The starting design was a 65-residue minibinder that sat with its fourth strand paired to a strand of its target, the prophage CPS-53 integrase of Serratia fonticola, and its helix lying across the neighbouring surface.

Target sequence: MAHAIWRYKYTLGGEDKLLTLGTYPAVSLAQARERHAEAHSQVVNGIDPNQSRKIAKLAKMVRKKITFQQAASVLYQQRVQDVPGNKEQFSTLMARLERDVFPYIGARPVLEITPVELITVLLRKEQISGSTPETQIIRNFCADVIRAVIIKGDAHMELMPVSPLAKPEKQ

Starting binder sequence: PEVYRVGGRRLVAYPDTEDTGVLEVWEDGQDEPNVPLIELEDVNNELFDRYRDMILEEMREIEAQ

Co-folded model of the target and the binder:
């Protein structure tokens, strides 16, 4: 029912400010001291820990909202830059993504895409075109996009292990 | 206020029988400005002595490390 709040009071730029560090006893004295040490280090360096917390929260929210198209575009550009001479090979990949994938899941936040959604999009194309080396390349790239967001995001979300996508279905 | 010393730290207790109390943790040394390191606010009157004693024990445990 009742709880108490750990607070750190500090002065920055001539202004008195307040940072909450958590609630007691959920956050112990040892944990509150750790959080204080991080905030104090920022204050000593002229960095406002309230601003840092706000920026980190916004960055986390942006990461959760990154769309498949945005993540795919970033990964595409990285691969074109990392391997000179790959530009023409990758231009075909992007055109195919823009035609066959992005209309269906491009605007979806990557972290919200289920394996079923991805498989459904890829199977739609395979039902029309059949299984080809190009459809395998597209599947592998889409899987890499999802992995890149999960790994770089430092996410604790438990997604299904990345596995081979469903086999193409032929009529 | 009640003052308790544990090693290089102080716990300063401000009980408030009409509202909530405050427990301030102070560290000896060169810290400026003249404010507590961290403080525990909104401590309910019924829990104040308990939380004060729990924090003192945590401070002693940390000092023993």
């Amino acid at each position: 029912m009742a709880h108490a709040i750990w607070r750190y009071k500090y002065t920055l730029g001539g202004e008195d400010k307040l940072l909450t560090l958590g609630t007691y006893p959920a956050v112990s004295l040892a944990q509150a001291r750790e959080r204080h040490a991080e905030a104090h280090s920022q204050v000593v360096n002229g960095i406002d820990p309230n601003q840092s917390r706000k920026i980190a929260k916004l960055a986390k929210m942006v990461r959760k909202k990154i769309t498949f198209q945005q993540a795919a575009s970033v990964l595409y550009q990285q691969r074109v830059q990392d391997v000179p001479g790959n530009k023409e090979q990758f231009s075909t990949l992007m055109a195919r993504l823009e035609r066959d994938v992005f209309p269906y899941i491009g605007a979806r936040p990557v972290l919200e895409i289920t394996p079923v959604e991805l498989i459904t999009v890829l199977l739609r194309k395979e039902q029309i075109s059949g299984s080809t080396p190009e459809t395998q390349i597209i599947r592998n790239f889409c899987a890499d996009v999802i992995r890149a967001v999960i790994i770089k995001g430092d996410a604790h979300m438990e997604l299904m292990p990345v596995s081979p996508l469903a086999k193409p279905e032929k009529q | 206020p009640e003052v308790y010393r544990v090693g290089g730290r102080r716990l300063v207790a401000y009980p408030d029988t009409e509202d909530t109390g405050v427990l301030e943790v102070w560290e000896d040394g060169q810290d400026e400005p003249n404010v507590p390191l961290i403080e525990l606010e909104d401590v309910n009157n019924e829990l104040f002595d308990r939380y004060r004693d729990m924090i003192l024990e945590e401070m002693r445990e940390i000092e023993a490390q």

Binder E39 and E41 made the pairing, through backbone hydrogen bonds to target R7 and I5. Beside them, binder I38 and L40 covered a largely hydrophobic patch around target W6, while the binder helix ran over target Y24 and L29. All structures and binding effects described here were computed, and none was measured. Each variant was made from the best design so far, the incumbent, and compared with it; substitutions always refer to the binder.

M54->F replaced a helix methionine that rested on target Y24. The variant came out behind in the prediction. It had no reliable pose, so the cause is uncertain, but a rigid ring may fit against the tyrosine less readily than a flexible chain.

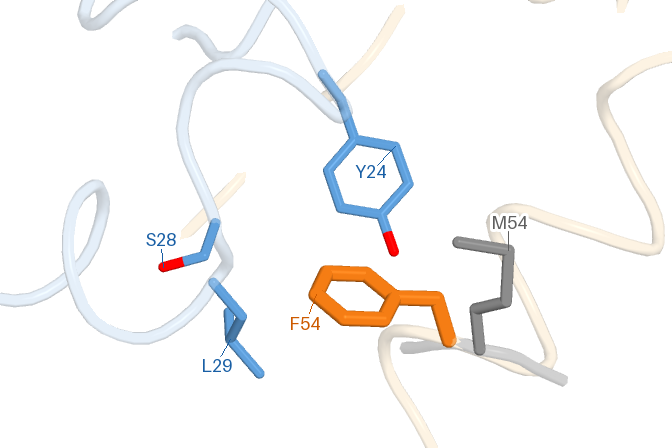
M54->F laid onto the incumbent's pose near target Y24 and L29, with the old side chain in gray, the new one in orange and target residues in blue. In every panel, a dashed line is a polar contact in that particular model; the text counts only contacts that most of the models share.

I55->F changed the next helix residue, which lay against target W6 and Y24. The calculation strongly disfavored it and could not place the binder with confidence. The space beside these two aromatic residues probably has too little room for a third ring.

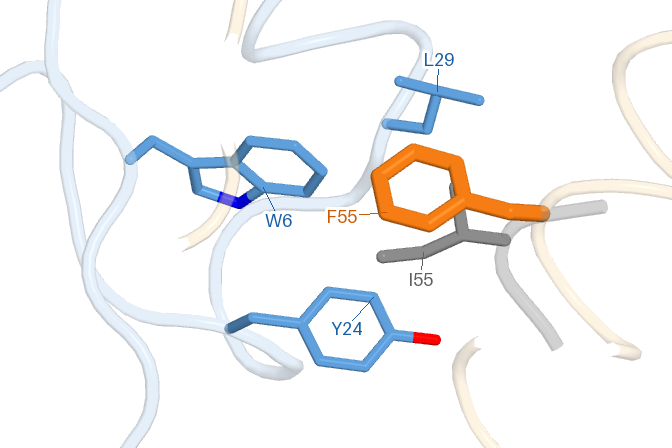
I55->F beside target W6, Y24 and L29.

I38->E + E41->D altered the pairing strand, where I38 touched target W6, A32 and H36, and E41 formed salt bridges with target R7 and K9. The pair came out far behind in the prediction, without a dependable pose. Burying a carboxylate against tryptophan would be costly, although the shorter acid at 41 may also have contributed.

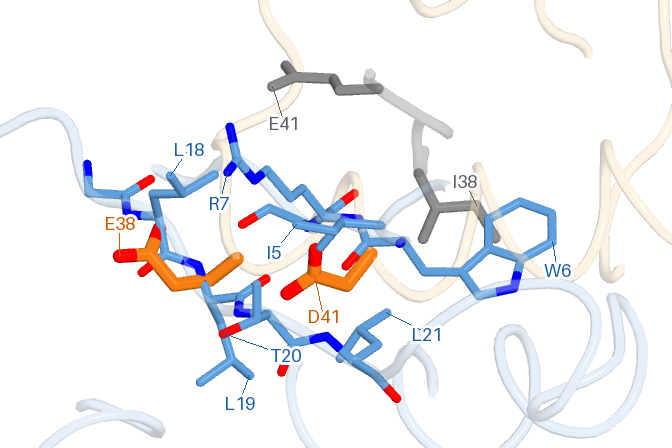
I38->E + E41->D laid onto the incumbent's pose, with target I5, W6 and R7 among the residues drawn.

N44->F put an aromatic ring in a loop, replacing an asparagine that touched target A2. It was heavily disfavored by the calculation, and no trustworthy placement emerged. That peripheral contact hardly explains so large an effect; the loop may accommodate a bulky hydrophobic group poorly.

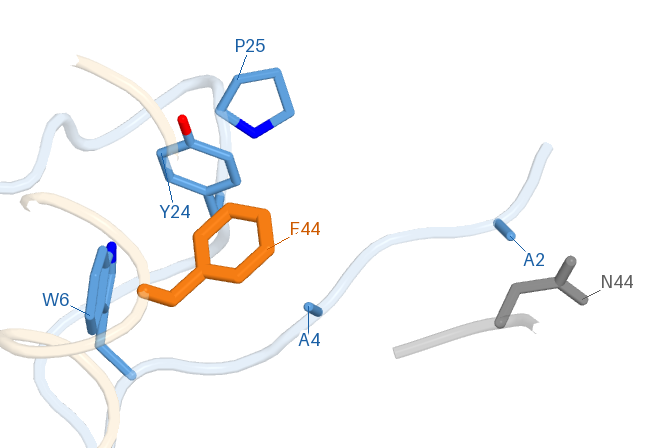
N44->F overlaid on the incumbent's pose near target A2, A4 and Y24.

E41->T exchanged the strand glutamate that paired with target I5 and formed salt bridges with target R7 and K9. This variant came out ahead in the prediction and became the incumbent. Threonine gave up the salt bridges but kept the pairing and the packing against target R7, and it added hydrogen bonds to that arginine and to the target I5 backbone. Its β-branched side chain suits an extended strand, which may have mattered more than charge.

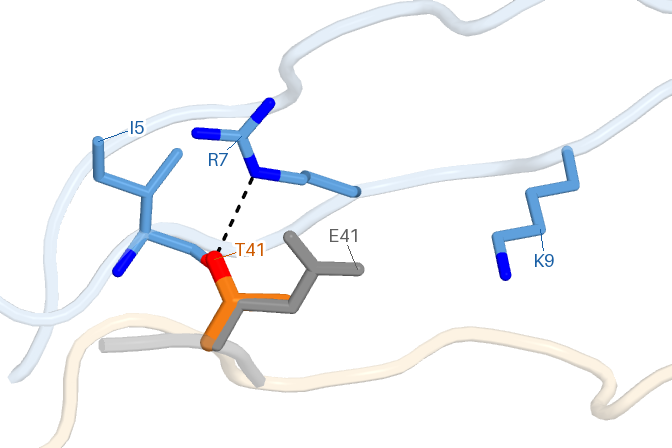
E41->T with target I5, R7 and K9.

T41->Q + M54->I replaced that threonine, with its bonds to target I5 and R7, along with the methionine on target Y24. The calculation disfavored the combination by a wide margin and left its pose unresolved. Moving β-branching out of a strand and into a helix could have unsettled both, but the two effects cannot be separated.

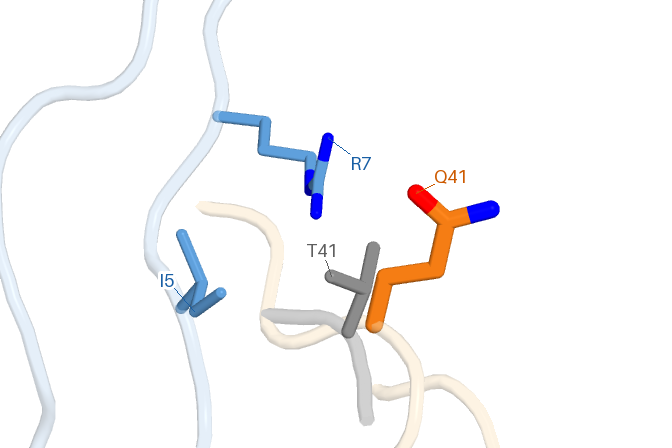
T41->Q, one of the paired substitutions, laid onto the incumbent's pose near target I5 and R7.

L40->Y enlarged a strand leucine nestled among target A4, I5, W6 and Y24. It fell far behind in the prediction, and its contacts could not be assigned reliably. A site this enclosed may have no space for a tyrosine ring.

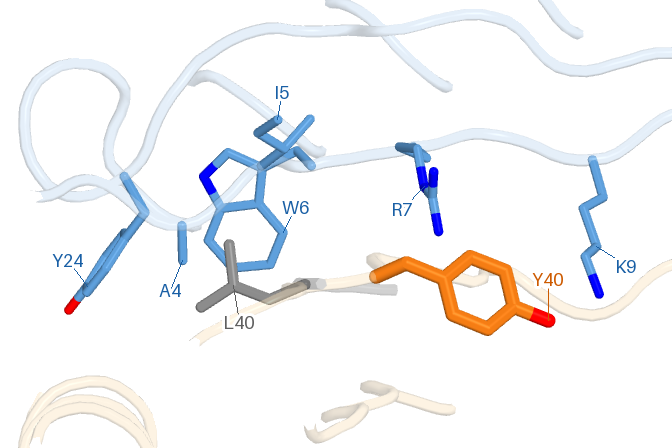
L40->Y among target A4, I5, W6 and Y24.

E58->V removed a helix glutamate that leaned on target L29 and hydrogen-bonded to the backbone of target L29 and A30. The calculation strongly disfavored the variant and gave no convincing pose. Those residues begin a target helix, where free backbone NH groups need an acceptor. Glutamate probably capped them, which valine cannot do.

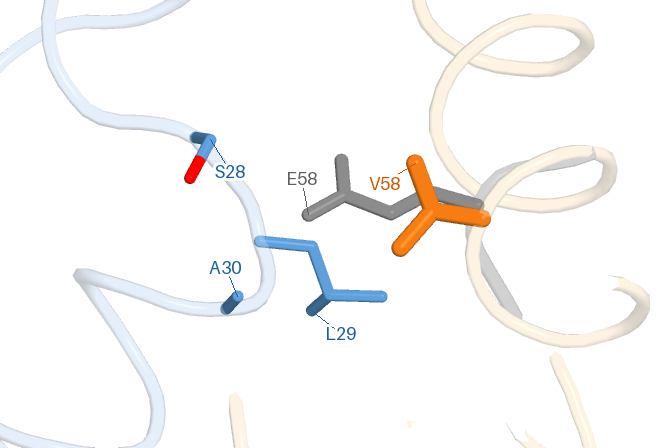
E58->V superimposed on the incumbent's pose at target S28, L29 and A30.

L40->F set a plain aromatic ring where leucine met target A4, I5, W6 and Y24. This too came out far behind in the prediction, with its placement uncertain. Since phenylalanine lacks tyrosine's hydroxyl, the bulk and flat shape they share are the likelier problem.

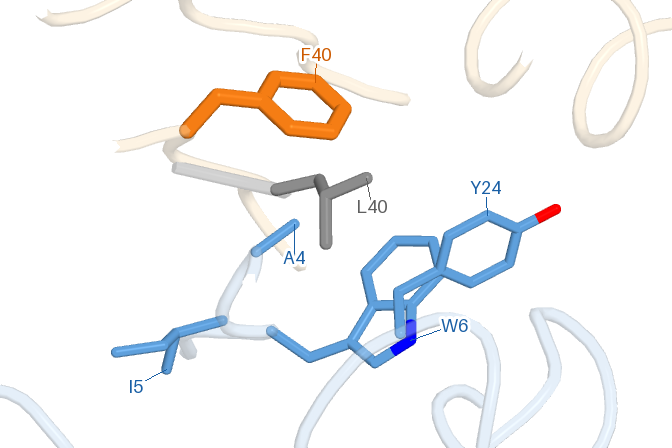
L40->F laid onto the incumbent's pose among target A4, I5, W6 and Y24.

D28->P changed a loop residue that had no lasting contact with the target. The calculation favored it, and it was carried forward alongside T41. Proline made no lasting contact either, so the interface does not explain the gain. Its restricted backbone may have helped hold the loop in a useful shape.

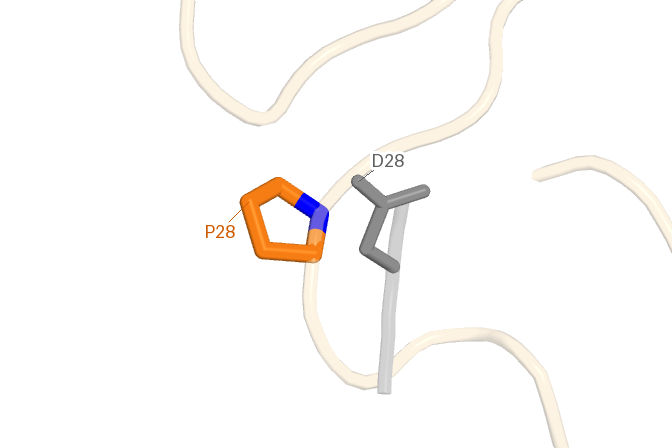
D28->P, with no target residue near enough to be drawn.

Y51->H + M59->R altered two helix residues, the tyrosine against target A4 and Y24 and the methionine against target L29. In the prediction the pair finished far behind, with no settled binding mode. Both substitutions made hydrophobic contact positions more polar, and either or both could have been responsible.

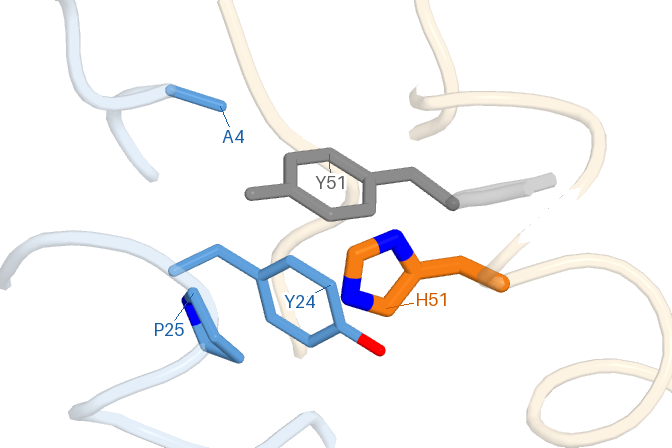
Y51->H, one of the paired substitutions, overlaid on the incumbent's pose near target A4, Y24 and P25.

E39->L replaced the strand glutamate that paired with the backbone of target R7 and formed a salt bridge with target K9. The calculation disfavored it sharply. The binder shifted: L39 now paired with target I5, binder L37 took over the pairing with target R7, and binder I38 left target A32 and H36 and reached target A4. The strand had apparently slipped by two residues, suggesting that a polar side chain at 39 helps set its register.

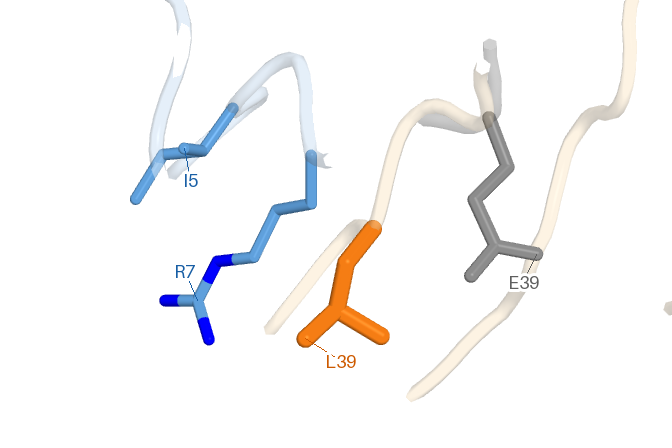
E39->L near target I5 and R7, with the incumbent laid onto the variant's pose.

E27->K reversed the charge of a loop residue that formed a salt bridge with target R33 in the incumbent. The variant came out a long way behind in the prediction. Lysine found no stable target contact. It probably traded attraction for repulsion, near an arginine that already had binder R9 close by in the starting design.

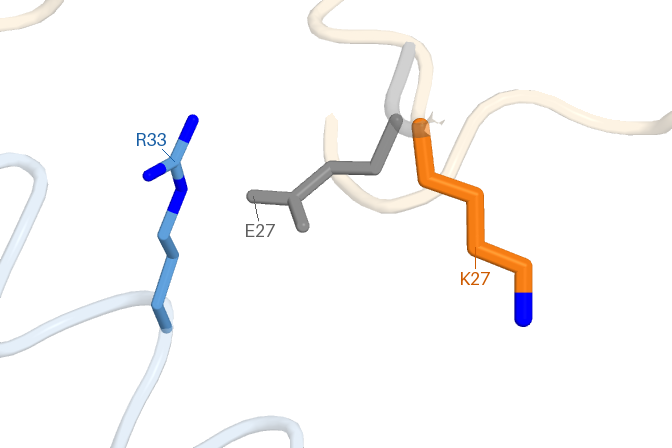
E27->K and target R33.

E58->N put a shorter, neutral side chain in place of the glutamate that touched target L29 and bonded to its backbone. It was strongly disfavored by the calculation, which produced no reliable complex. Asparagine can accept hydrogen bonds, so polarity alone seems insufficient; glutamate's reach, charge or both probably count.

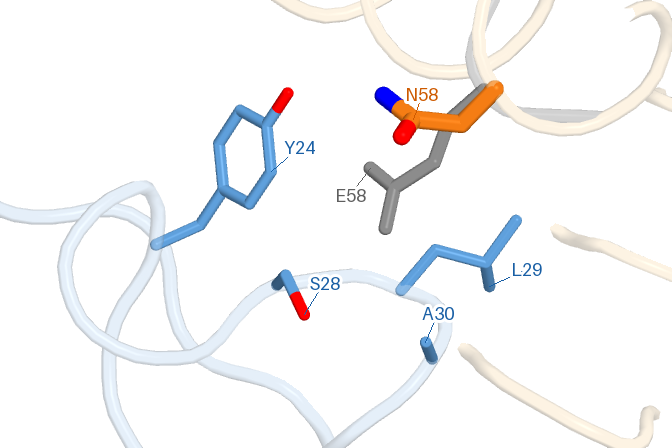
E58->N laid onto the incumbent's pose near target Y24, S28, L29 and A30.

T41->V + N44->P replaced the threonine bonded to target I5 and R7 and a loop asparagine that by then had no persistent target contact. The pair was favored by the calculation and joined P28 in the new incumbent. Valine kept the backbone pairing and lay against target I5 and R7, while proline made no regular contact. Target R7 lost a salt bridge with binder D42 and gained one with binder E39. Threonine's extra hydrogen bonds thus looked dispensable, though the gain could have come from valine's packing, a stiffer loop or both.

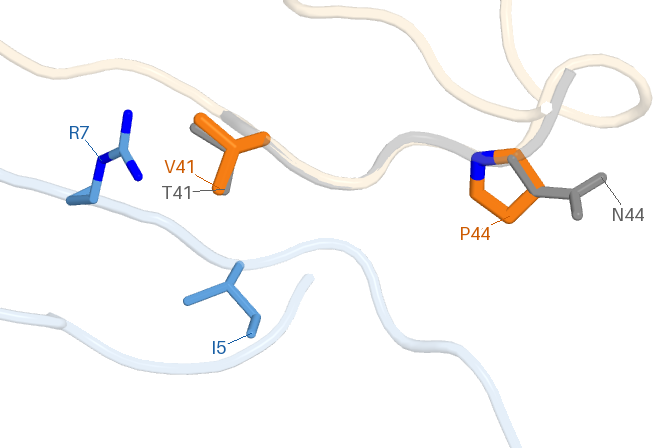
T41->V + N44->P with target I5 and R7.

V22->I + I55->T changed a third-strand valine with no sustained target contact and the isoleucine on target W6 and Y24. The prediction put this variant far behind and left its pose in doubt. A smaller, polar threonine would cover the aromatic patch poorly, but extra bulk at 22 might also have disturbed the binder's fold.

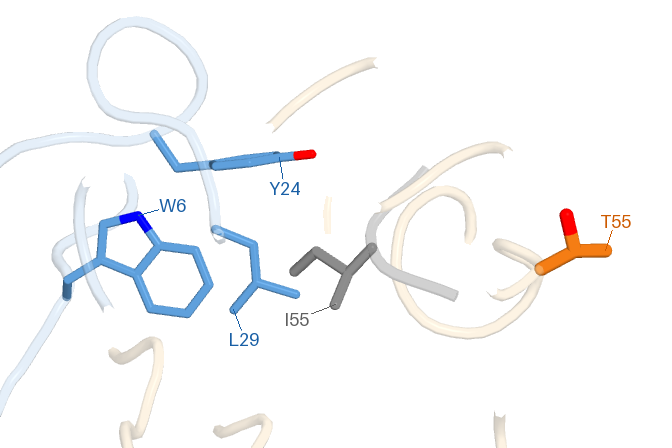
I55->T, one of the paired substitutions, superimposed on the incumbent's pose near target W6, Y24 and L29.

E58->F replaced the glutamate that now hydrogen-bonded to target Y24 as well as to the target L29 backbone. The calculation heavily disfavored it. The ring lay against target L29 and A30 but made neither bond, and contacts were lost between binder V25 and target W6, binder M54 and target Y24, and binder I62 and target L29. Hydrophobic contact apparently could not stand in for the helix cap.

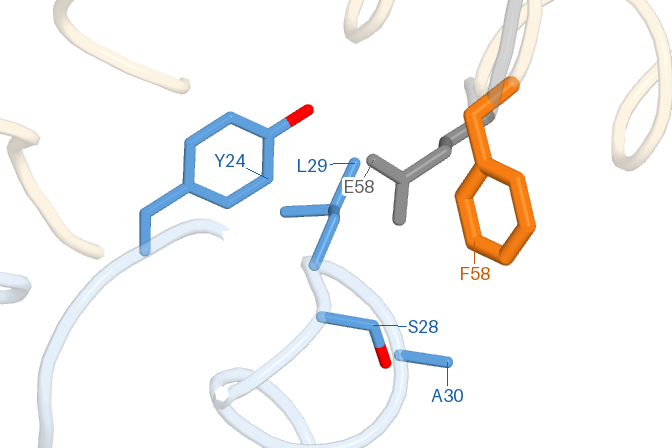
E58->F beside target Y24, S28, L29 and A30.

L40->W + Y51->V enlarged the leucine among target A4, I5, W6 and Y24 and shrank the tyrosine on target A4 and Y24. Together they came out far behind in the prediction, with no credible placement. Crowding by tryptophan would agree with the other rings tried at 40, although losing the tyrosine's surface may have added to the cost.

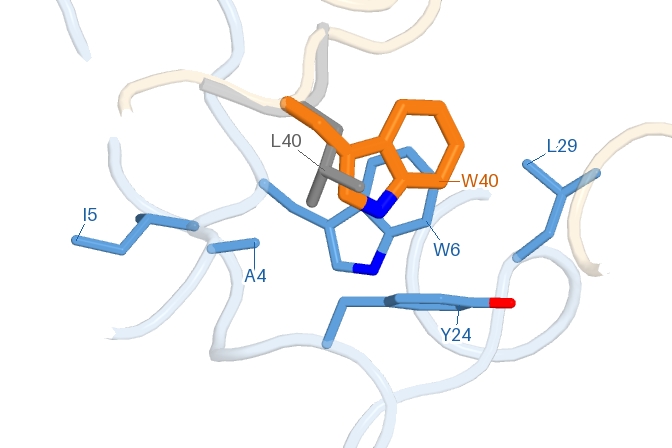
L40->W, one of the paired substitutions, laid onto the incumbent's pose among target A4, I5, W6 and Y24.

E39->Q neutralized the pairing glutamate, which at this stage formed salt bridges with both target R7 and K9. It came out about level in the prediction, and the incumbent stayed. Glutamine kept the backbone pairing and made another hydrogen bond to target R7, though a few contacts lapsed elsewhere, including the bond from binder E58 to target Y24. Set beside the leucine variant, this suggests that hydrogen bonding matters more than charge at 39.

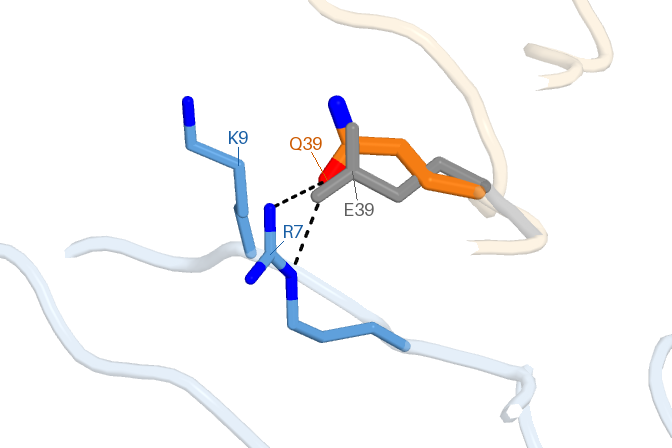
E39->Q with target R7 and K9.

The best design overall carried D28->P + E41->V + N44->P. It came out far ahead of the starting design in the prediction, with a confidently modelled interface.

Final binder sequence: PEVYRVGGRRLVAYPDTEDTGVLEVWEPGQDEPNVPLIELVDVPNELFDRYRDMILEEMREIEAQ

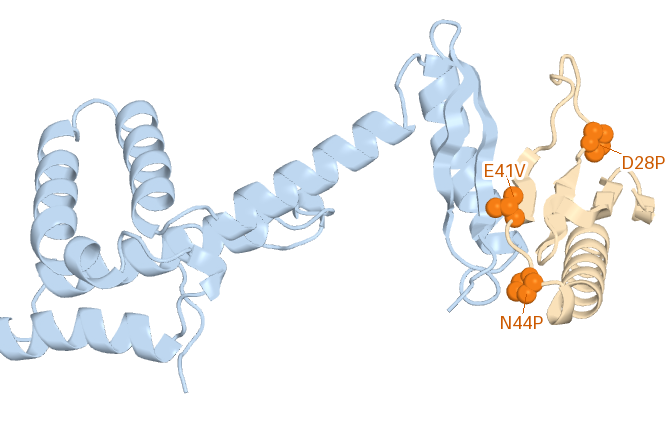
The final complex, with the target in pale blue, the binder in pale orange and the side chains that differ from the start as orange spheres.

The predictions favor a binder that pairs a strand with target I5 and R7 and closely covers the patch around target W6 and Y24. On that strand, they favor a long polar residue at 39 (glutamate or glutamine), leucine at 40 and a small β-branched residue at 41. On the binder helix, they favor methionine at 54, isoleucine at 55 and a glutamate at 58 that reaches the backbone at target L29. Binder I38, Y51 and M59 complete the hydrophobic face, although each was changed only alongside another residue. In the binder loops, the preference is for an acid at 27 facing target R33 and proline at 28, with proline at 44 supported only in company with V41.

The changes to avoid, by the same predictions, are aromatic rings at binder positions 40, 44, 54, 55 and 58, a hydrophobic residue such as leucine at 39, a positive charge at 27, a shorter neutral residue at 58 and, more tentatively, polar residues on the hydrophobic face.